Student: An arginine sits in a loop near the beginning of our target, and a binder could answer its positive charge. The target is a CN hydrolase domain-containing protein from a Clostridiales bacterium, and the binder is a small protein of 87 residues. Here are both sequences.
Target sequence: MRICFVSRGSLNSFWDTYGGSDADIVFFGFQGIGEVSYEKELRGETGYFEDAAILSKENHNVVVCGCVTDTRGVKRKSAVVAENGRLLGVSDMLNAIDGEYKSGAGLRVYETKVGRLGIAVAEDLYFPEILRTLAVCGSDLILCPFGIVSDSTESVLLRAAAFSYGVPVGFCGAGYSQLADVSGAVAFASPDSPVEFSLDKKQEYHLIETRRRGFYKAPKKDF
Starting binder: GEWKKVVDVTIPFSKVGDAYEEIKKQVDPDLAFVAKMLLLTNIVLQPYEDIIEGELNALIYNGEKYKMKIKYDKKSGVFKVFLKKLD

This is the structural model for those sequences.
Amino acid sequence: MRICFVSRGSLNSFWDTYGGSDADIVFFGFQGIGEVSYEKELRGETGYFEDAAILSKENHNVVVCGCVTDTRGVKRKSAVVAENGRLLGVSDMLNAIDGEYKSGAGLRVYETKVGRLGIAVAEDLYFPEILRTLAVCGSDLILCPFGIVSDSTESVLLRAAAFSYGVPVGFCGAGYSQLADVSGAVAFASPDSPVEFSLDKKQEYHLIETRRRGFYKAPKKDF
Amino acid sequence: GEWKKVVDVTIPFSKVGDAYEEIKKQVDPDLAFVAKMLLLTNIVLQPYEDIIEGELNALIYNGEKYKMKIKYDKKSGVFKVFLKKLD
Repeated sequence: MRICFVSRGSLNSFWDTYGGSDADIVFFGFQGIGEVSYEKELRGETGYFEDAAILSKENHNVVVCGCVTDTRGVKRKSAVVAENGRLLGVSDMLNAIDGEYKSGAGLRVYETKVGRLGIAVAEDLYFPEILRTLAVCGSDLILCPFGIVSDSTESVLLRAAAFSYGVPVGFCGAGYSQLADVSGAVAFASPDSPVEFSLDKKQEYHLIETRRRGFYKAPKKDF
Repeated sequence: GEWKKVVDVTIPFSKVGDAYEEIKKQVDPDLAFVAKMLLLTNIVLQPYEDIIEGELNALIYNGEKYKMKIKYDKKSGVFKVFLKKLD
């Protein structure tokens, strides 16, 4: 599975400069689109979601991009997911407890030709139950579009989640990309943009399935 | 490739949150950011060590593959970063 991380510049500037990518997934952080008004999109005054869909069509791949969505002043951190010219959906950050952003309604795992994609939008990465749910729902890969990266927290949390839940976790923030594999190792890190990483086919290990399923069979030596 | 020292600075532990500003005096901002992330990550992962060591074996920088190695002495504040270019 080949993933092109685009941690700098807009989706449209990437398209104009590079013509796209033949990777399986083109993955942007929150700089890719910025703010999207649903009202302007419905009126045809802007076409940010359409741009993501068209890029995915021309490159025959999946496009994932963070954005801030706005419905009459109600703002959410979100991510658009498009595949081969089709808008699969927009995932909203679920755990917006404080601040200027509102919570989304639920989590999504997207069926694509390259696999099942879980989306952990921005600060949802900080909440282990989000990553766990995406893994249990059958994600083959979890993608975390992010904004400004200021400390080590995101890197540590990616590694812990990938190890504990047995699903690779990819991260694309402003000027920095990282992927943690199921061993909890950093399989890829780069300040480059665009940059491609090939996620190797590995023998999967799912600690969450092993541990809890053994308990259902009432293991007497499970410590 | 061979290991090359690219950063050699003093950052008191009380000021380690500002490490980026000191590191970028010796390397470009992108590499300084990666070095800062590796430093802060390993400080978190090694809370009882006086000498913090870390490796990043999968760095892509300017289209080339590298290994990065760091060493930080909390007591002296001496911080060193090494790069090794891969095939």
Which residues meet at the start?

Tutor: The arginine is the target's R8, and the binder's D30, on helix 2, forms a salt bridge with it while resting against the target's P191. Further along that helix, F33, V34, M37 and L40 cover V149, D151, Y176 and P191, and K36 hydrogen-bonds to the backbone of S150. The binder's strands 2 and 3 bring L56, A58 and I60 to the target's strand residues from V186 to V195. In the loop after strand 3, N62 and G63 use their own backbone to hydrogen-bond to D192. Every structure and every effect on binding we discuss is calculated; none has been measured.

Student: Start with D30, then, together with L59 on strand 3. Can you tell me whether D to Y at position 30 plus L to F at position 59 improves or worsens binding to the target?

Tutor: Worsens it, by a wide margin in the prediction, so neither change is kept. D30 had its salt bridge with R8 and its contact with P191, while L59 only grazed A189, S190 and P191. The variant's placement is too uncertain to read new contacts. A likely factor is that tyrosine has no negative charge to offer R8, but the share due to F59 is unknown.

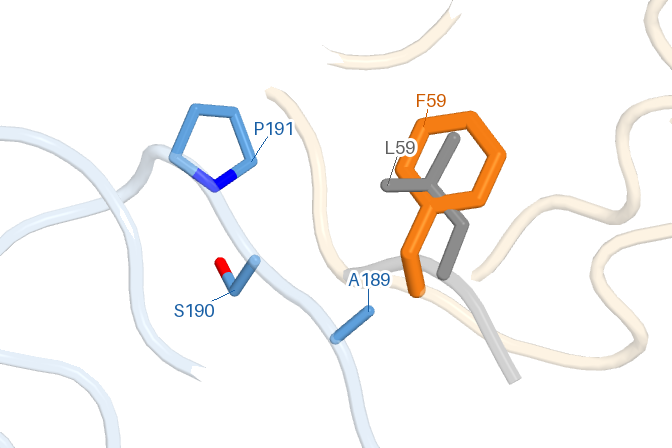
Close-up of L to F at position 59, the variant laid onto the earlier design's pose, with the old side chain in gray, the new one in orange and the target's A189, S190 and P191 in blue. Dashes in these pictures mark polar contacts in a single prediction; the text counts only contacts that most of the models share.

Student: Next, two positions on helix 2. If we introduced K to A at position 36 and V to I at position 44, should we expect the binder to improve?

Tutor: No, expect a decline, a plain one by prediction, and the best design so far remains the starting one. K36 loses its hydrogen bond to the backbone of S150, and A36 has no lasting contact in its place. I44 now lies against V156, where V44 had only brushed S152, and M37 and T41 gain contacts with S152 and V156. Perhaps the added nonpolar contact doesn't repay the lost polar one, though the two changes weren't separated.

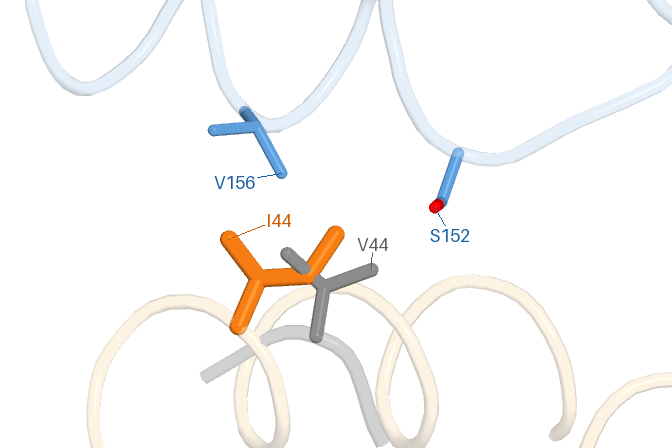
Close-up of V to I at position 44, with the target's S152 and V156.

Student: L40 is also on helix 2, against the target's D151. Predict the consequence of L to P at position 40 for target engagement.

Tutor: Probably much weaker engagement, so L40 stays. P40 moves from D151 to S152. M37 gains S152 and Y176, L38 gains V186, and A58 loses A187. That tally doesn't explain so large a drop. The likelier reason lies within the binder: proline disrupts helices, and this helix carries much of the interface.

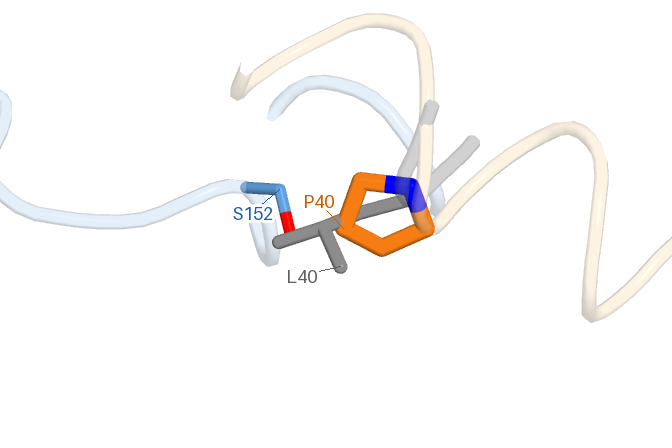
Close-up of L to P at position 40, the old binder laid onto the new pose, with the target's S152.

Student: Sort this pair into one of three bins: stronger binder, weaker binder, or no change. It's L to M at position 40, with Y to D at position 61 near the end of strand 3.

Tutor: Weaker binder, with a large predicted loss, and both originals stay. L40 had its contact with D151, and Y61 lightly touched P191 and D192. Neither new side chain can be placed reliably. Aspartate gives up tyrosine's large aromatic ring, which may matter beside P191, but the pair can't tell us how much M40 contributed.

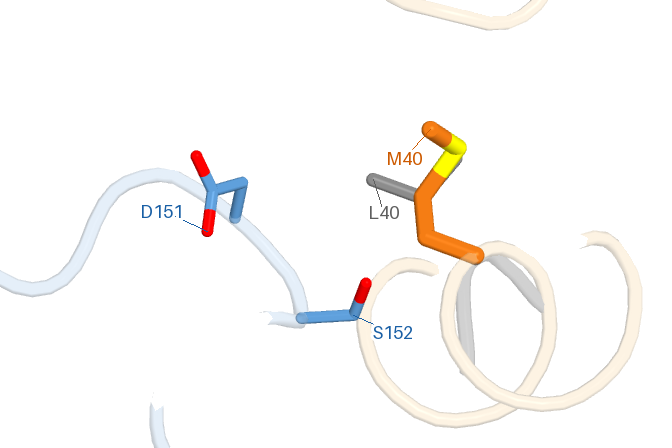
Close-up of L to M at position 40, the variant laid onto the earlier design's pose, with the target's D151 and S152.

Student: N57 sits in the loop between strands 2 and 3, with no lasting contact. Could you give me your best estimate of whether N to K at position 57 strengthens, weakens or preserves binding to the target?

Tutor: Strengthens, by this estimate, and plainly, so K57 joins the best design so far. K57 forms a salt bridge with D181, lies against A185 and A187, and pairs backbone to backbone with V186. On helix 2, T41 reaches V156 and R159 and L45 reaches R159, while A58 loses its packing against A187. The simplest reading is that lysine's positive charge suits D181.

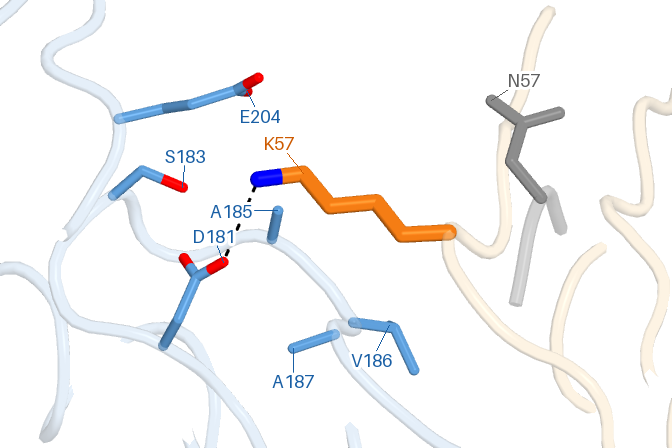
Close-up of N to K at position 57, with the target's D181, S183, A185, V186, A187 and E204.

Student: Now the neighbor on strand 3, along with the loop after it. Tell me if A to E at position 58 and N to K at position 62 compromise binding.

Tutor: They don't; together they're predicted to strengthen it, plainly, and both are carried forward. E58 keeps the backbone hydrogen bonds to A187 and A189 and adds contact with F197, probably because it is larger than alanine. K62 keeps the backbone hydrogen bond to D192. T41 trades its contact with V156 for a hydrogen bond to R159. The gain can't be divided between the two changes.

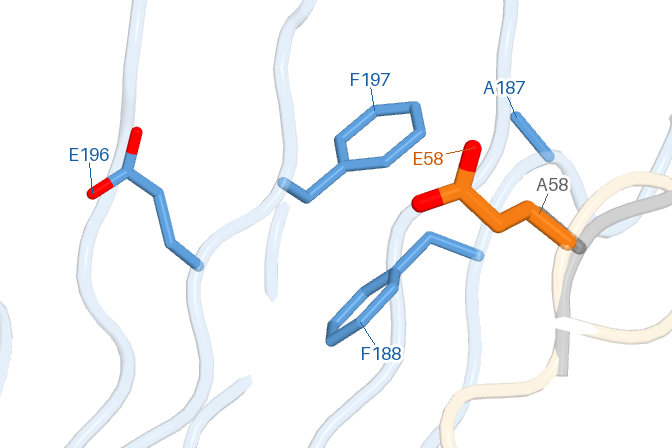
Close-up of A to E at position 58, with the target's A187, F188, E196 and F197.

Student: Back to helix 2. Can you tell me whether D to L at position 30 with L to K at position 38 improves or worsens binding to the target?

Tutor: Worsens it, and the predicted loss is large, so the best design so far is unchanged. In its current model D30 meets P191 without the R8 salt bridge, and L30 still meets P191. L38 only grazed V186, whereas K38 ends up near R159, another positive charge. T41 loses its hydrogen bond to R159, M37 and L40 lose S152, and L45 gains V156. Repulsion between K38 and R159 is a fair suspect, but L30 also removes a negative charge near R8.

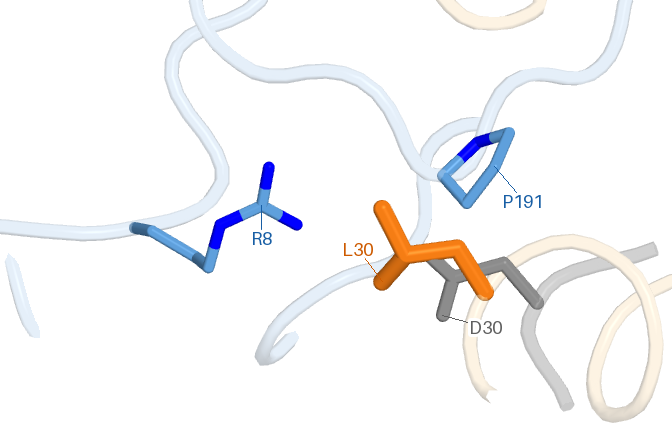
Close-up of D to L at position 30, with the target's R8 and P191.

Student: If we introduced L to M at position 38 and L to F at position 56, on strand 2, should we expect the binder to improve?

Tutor: No, expect a plain decline by prediction; both leucines stay. M38 has no lasting contact. F56 keeps V186 and A189 but loses F188, so the bulkier ring may fit less well than leucine. Elsewhere the picture is mixed: D30 regains its salt bridge with R8, K36 forms one with D151 and L40 meets D151, while M37 and L40 lose S152 and T41 loses its hydrogen bond to R159. We can't say which change does the harm.

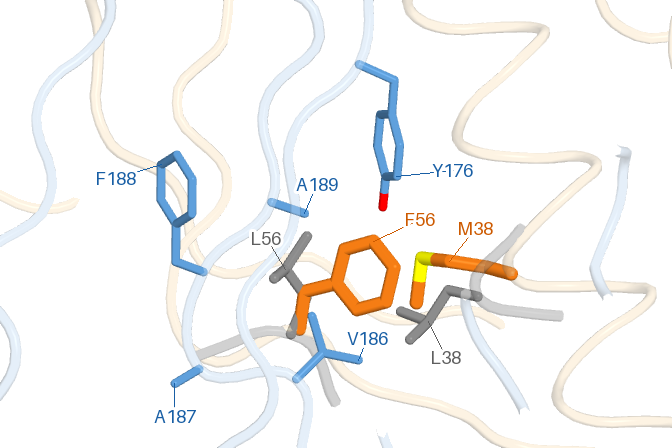
Close-up of L to F at position 56 and L to M at position 38, with the target's Y176, V186, A187, F188 and A189.

Student: Predict the consequence of K to H at position 62, in the loop beside D192, for target engagement.

Tutor: Probably no change in engagement, so K62 stays. Before and after, this residue hydrogen-bonds to D192 through its own backbone. That would explain why swapping the side chain matters so little.

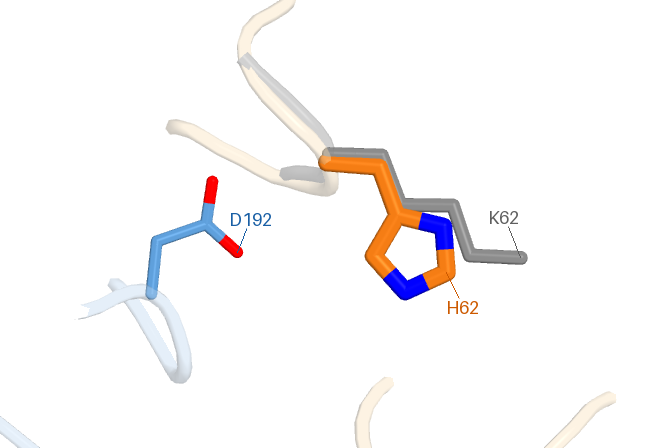
Close-up of K to H at position 62, with the target's D192.

Student: Sort the next pair into stronger binder, weaker binder, or no change: T to S at position 41 on helix 2, and I to V at position 60 on strand 3.

Tutor: Stronger binder, by a plain predicted margin, and both enter the best design so far. S41 keeps the hydrogen bond to R159 but loses packing against it. V60 keeps everything I60 had: contact with F188 and V195, paired backbone hydrogen bonds with A189, and a backbone hydrogen bond to S190. These contacts don't explain the gain. Both new side chains are slightly smaller, which may ease the fit.

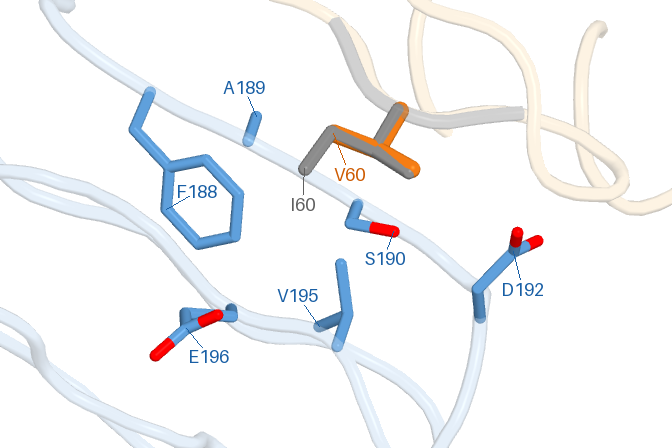
Close-up of I to V at position 60, with the target's F188, A189, S190, D192, V195 and E196.

Student: E55 is on strand 2, at the edge of the contact. Could you give me your best estimate of whether E to I at position 55 strengthens, weakens or preserves binding to the target?

Tutor: Preserves it, by this estimate, and E55 is retained. Either residue makes only light contact with V186. With so little at stake there, even trading a charge for a nonpolar side chain would be expected to matter little.

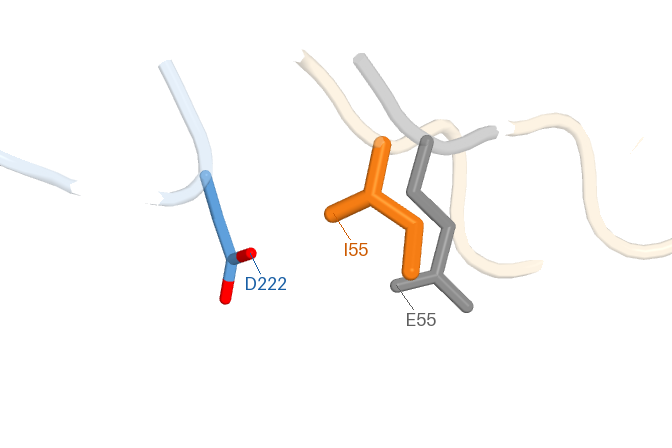
Close-up of E to I at position 55, with the target's D222.

Student: Tell me if D to Q at position 30, together with G to L at position 63 in the loop after strand 3, compromises binding.

Tutor: Yes, binding is compromised, severely so in the prediction, and neither change is kept. D30 had its salt bridge with R8 and its contact with P191, and G63 had a backbone hydrogen bond to D192. The new arrangement can't be modelled with confidence. Glutamine is polar but uncharged, so it can't replace that salt bridge. Leucine also adds bulk where glycine had no side chain, and the two effects remain tangled.

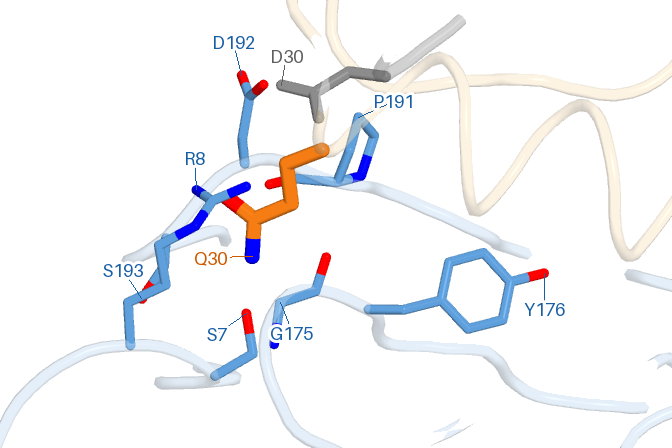
Close-up of D to Q at position 30, the variant laid onto the earlier design's pose, with the target's S7, R8, G175, Y176, P191, D192 and S193.

Student: Can you tell me whether two aromatic residues on helix 2, S to Y at position 41 and L to F at position 45, improve or worsen binding to the target?

Tutor: They worsen it, with a large predicted drop, so S41 and L45 remain. Y41 actually gains contact with S155, V156 and R159 and keeps the hydrogen bond to R159. F45, however, loses V156 and only skims R159, both of which L45 covered. Two bulky rings one helical turn apart may be hard to fit here, though the contacts alone don't settle it.

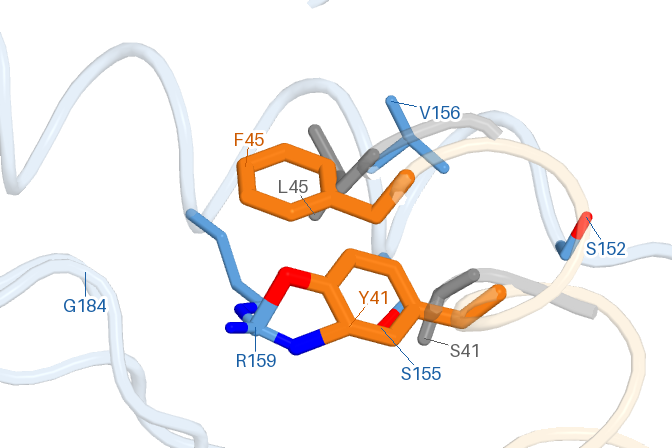
Close-up of S to Y at position 41 and L to F at position 45, with the target's S152, S155, V156, R159 and G184.

Student: Y61 lightly touches P191 and D192. If we introduced Y to R at position 61, should we expect the binder to improve, given the negative charge on D192?

Tutor: No, expect a steep decline by prediction, and Y61 stays. The variant has no dependable pose, so we can't see where R61 goes. This change was made alone, so the loss belongs to it. A positive charge near D192 evidently isn't enough in the model; losing tyrosine's aromatic ring is the likelier problem.

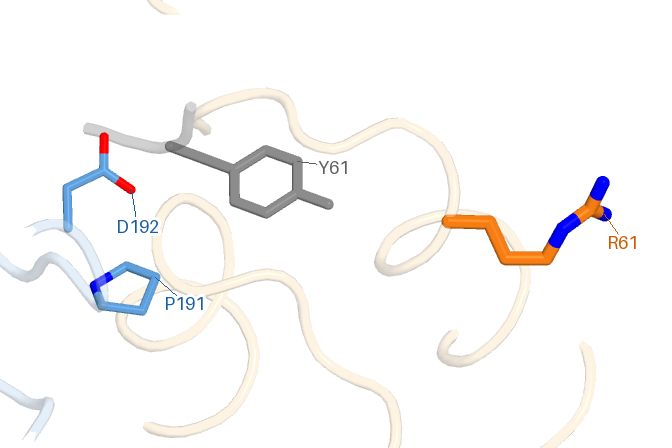
Close-up of Y to R at position 61, the variant laid onto the earlier design's pose, with the target's P191 and D192.

Student: Predict the consequence of K to H at position 57 with E to V at position 58 for target engagement.

Tutor: Probably no change in engagement, so K57 and E58 remain. H57 loses the salt bridge with D181 but keeps the backbone pairing with V186 and the contact with A187. V58 keeps its backbone hydrogen bonds to A187 and A189 and its contact with F197. The retained contacts may be enough to hold this edge, or one change may offset the other.

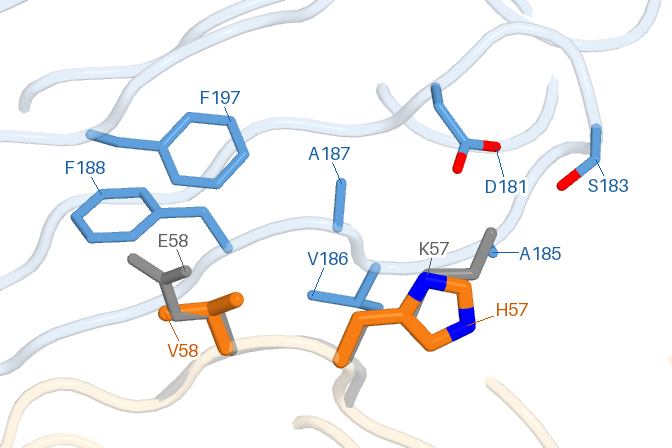
Close-up of K to H at position 57 and E to V at position 58, with the target's D181, S183, A185, V186, A187, F188 and F197.

Student: Sort V to L at position 44, on helix 2, and V to Y at position 60, on strand 3: stronger binder, weaker binder, or no change?

Tutor: Weaker binder, plainly so by prediction, and both valines stay. L44 keeps the contact with V156. Y60 keeps all of V60's contacts, adds E196 and F197, and hydrogen-bonds to the backbone of E196. More contacts with a worse forecast means the contacts don't explain the result; the extra bulk may cost more than it brings.

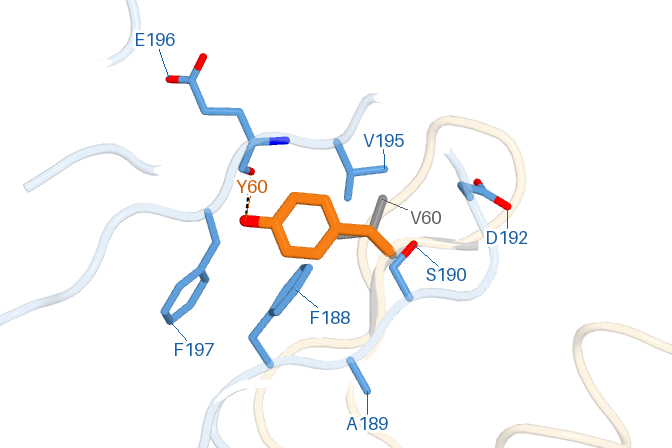
Close-up of V to Y at position 60, with the target's F188, A189, S190, D192, V195, E196 and F197.

Student: Could you give me your best estimate of whether L to Y at position 56 and K to R at position 62 strengthen, weaken or preserve binding to the target?

Tutor: They weaken it, by this estimate, and greatly; neither is adopted. L56 had lain against V186, F188 and A189, and K62 had its backbone hydrogen bond to D192. No trustworthy pose shows what replaces them. A large ring with a polar hydroxyl probably suits that nonpolar patch less well than leucine, but R62 can't be cleared of blame.

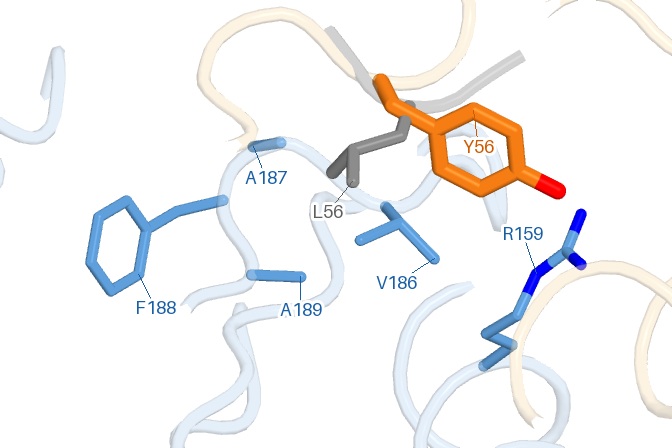
Close-up of L to Y at position 56, with the target's R159, V186, A187, F188 and A189.

Student: Tell me if L to K at position 45, on helix 2, and Y to S at position 61, on strand 3, compromise binding.

Tutor: Yes, binding is compromised, with a large predicted loss, and both originals stay. L45 had covered V156 and R159; K45 instead sets a positive charge near R159's own. S61 only skims D192, without tyrosine's contact with P191. Like charges probably hurt, but losing Y61 could account for much of the drop.

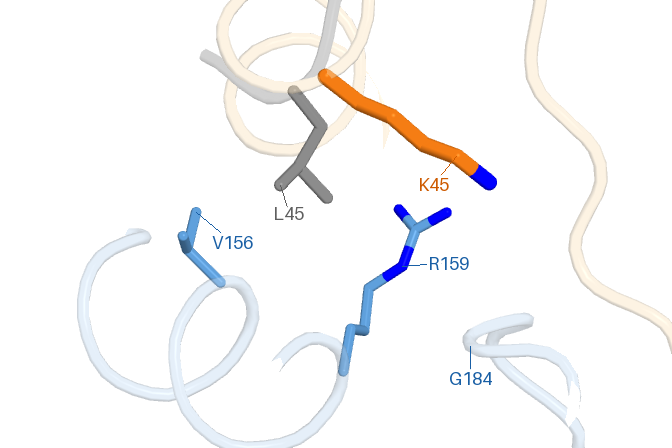
Close-up of L to K at position 45, with the target's V156, R159 and G184.

Student: So where does the best design end up?

Tutor: It carries five changes from the start: T to S at position 41, N to K at 57, A to E at 58, I to V at 60 and N to K at 62. It is predicted to bind far better than the starting design.
Final binder: GEWKKVVDVTIPFSKVGDAYEEIKKQVDPDLAFVAKMLLLSNIVLQPYEDIIEGELKELVYKGEKYKMKIKYDKKSGVFKVFLKKLD

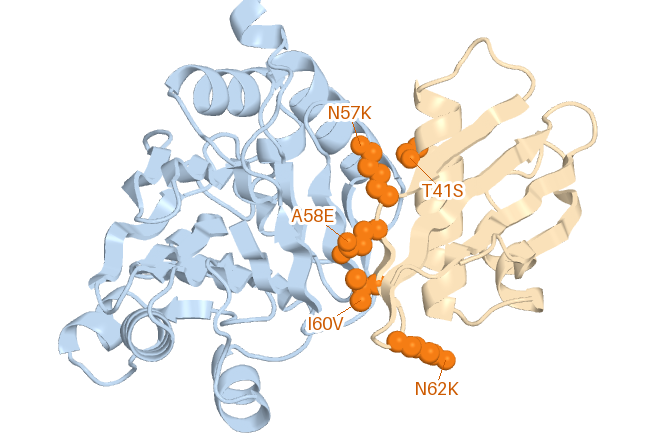
The whole final complex, with the target in pale blue, the binder in pale orange and the side chains that differ from the start as orange spheres.

Student: What does this target want from a binder, then?

Tutor: The predictions favor a helix and a strand edge working together. On the helix, keep an acid at position 30 for R8: tyrosine, leucine and glutamine all came with large predicted losses, though always beside another change. Keep leucine at 40, where proline alone did great harm. A small hydroxyl residue at 41 and leucine at 45 suit V156 and R159, and added positive charge near R159 looks risky.

On the strands, leucine at 56 fits the nonpolar patch of V186, F188 and A189 better than the aromatic rings tried, and valine at 60 looks preferable to tyrosine. Keep tyrosine at 61, since arginine alone was predicted to be very damaging. Lysine at 57 was a clear predicted gain over asparagine, yet histidine there, paired with valine at 58, came out even, so the D181 salt bridge may not be essential. Positions 55 and 62 tolerate some swaps, and glycine at 63 is the safer choice.

Above all, don't judge by contact count alone: tyrosines at 41 and 60 both touched more of the target, in pairs that were predicted to bind worse.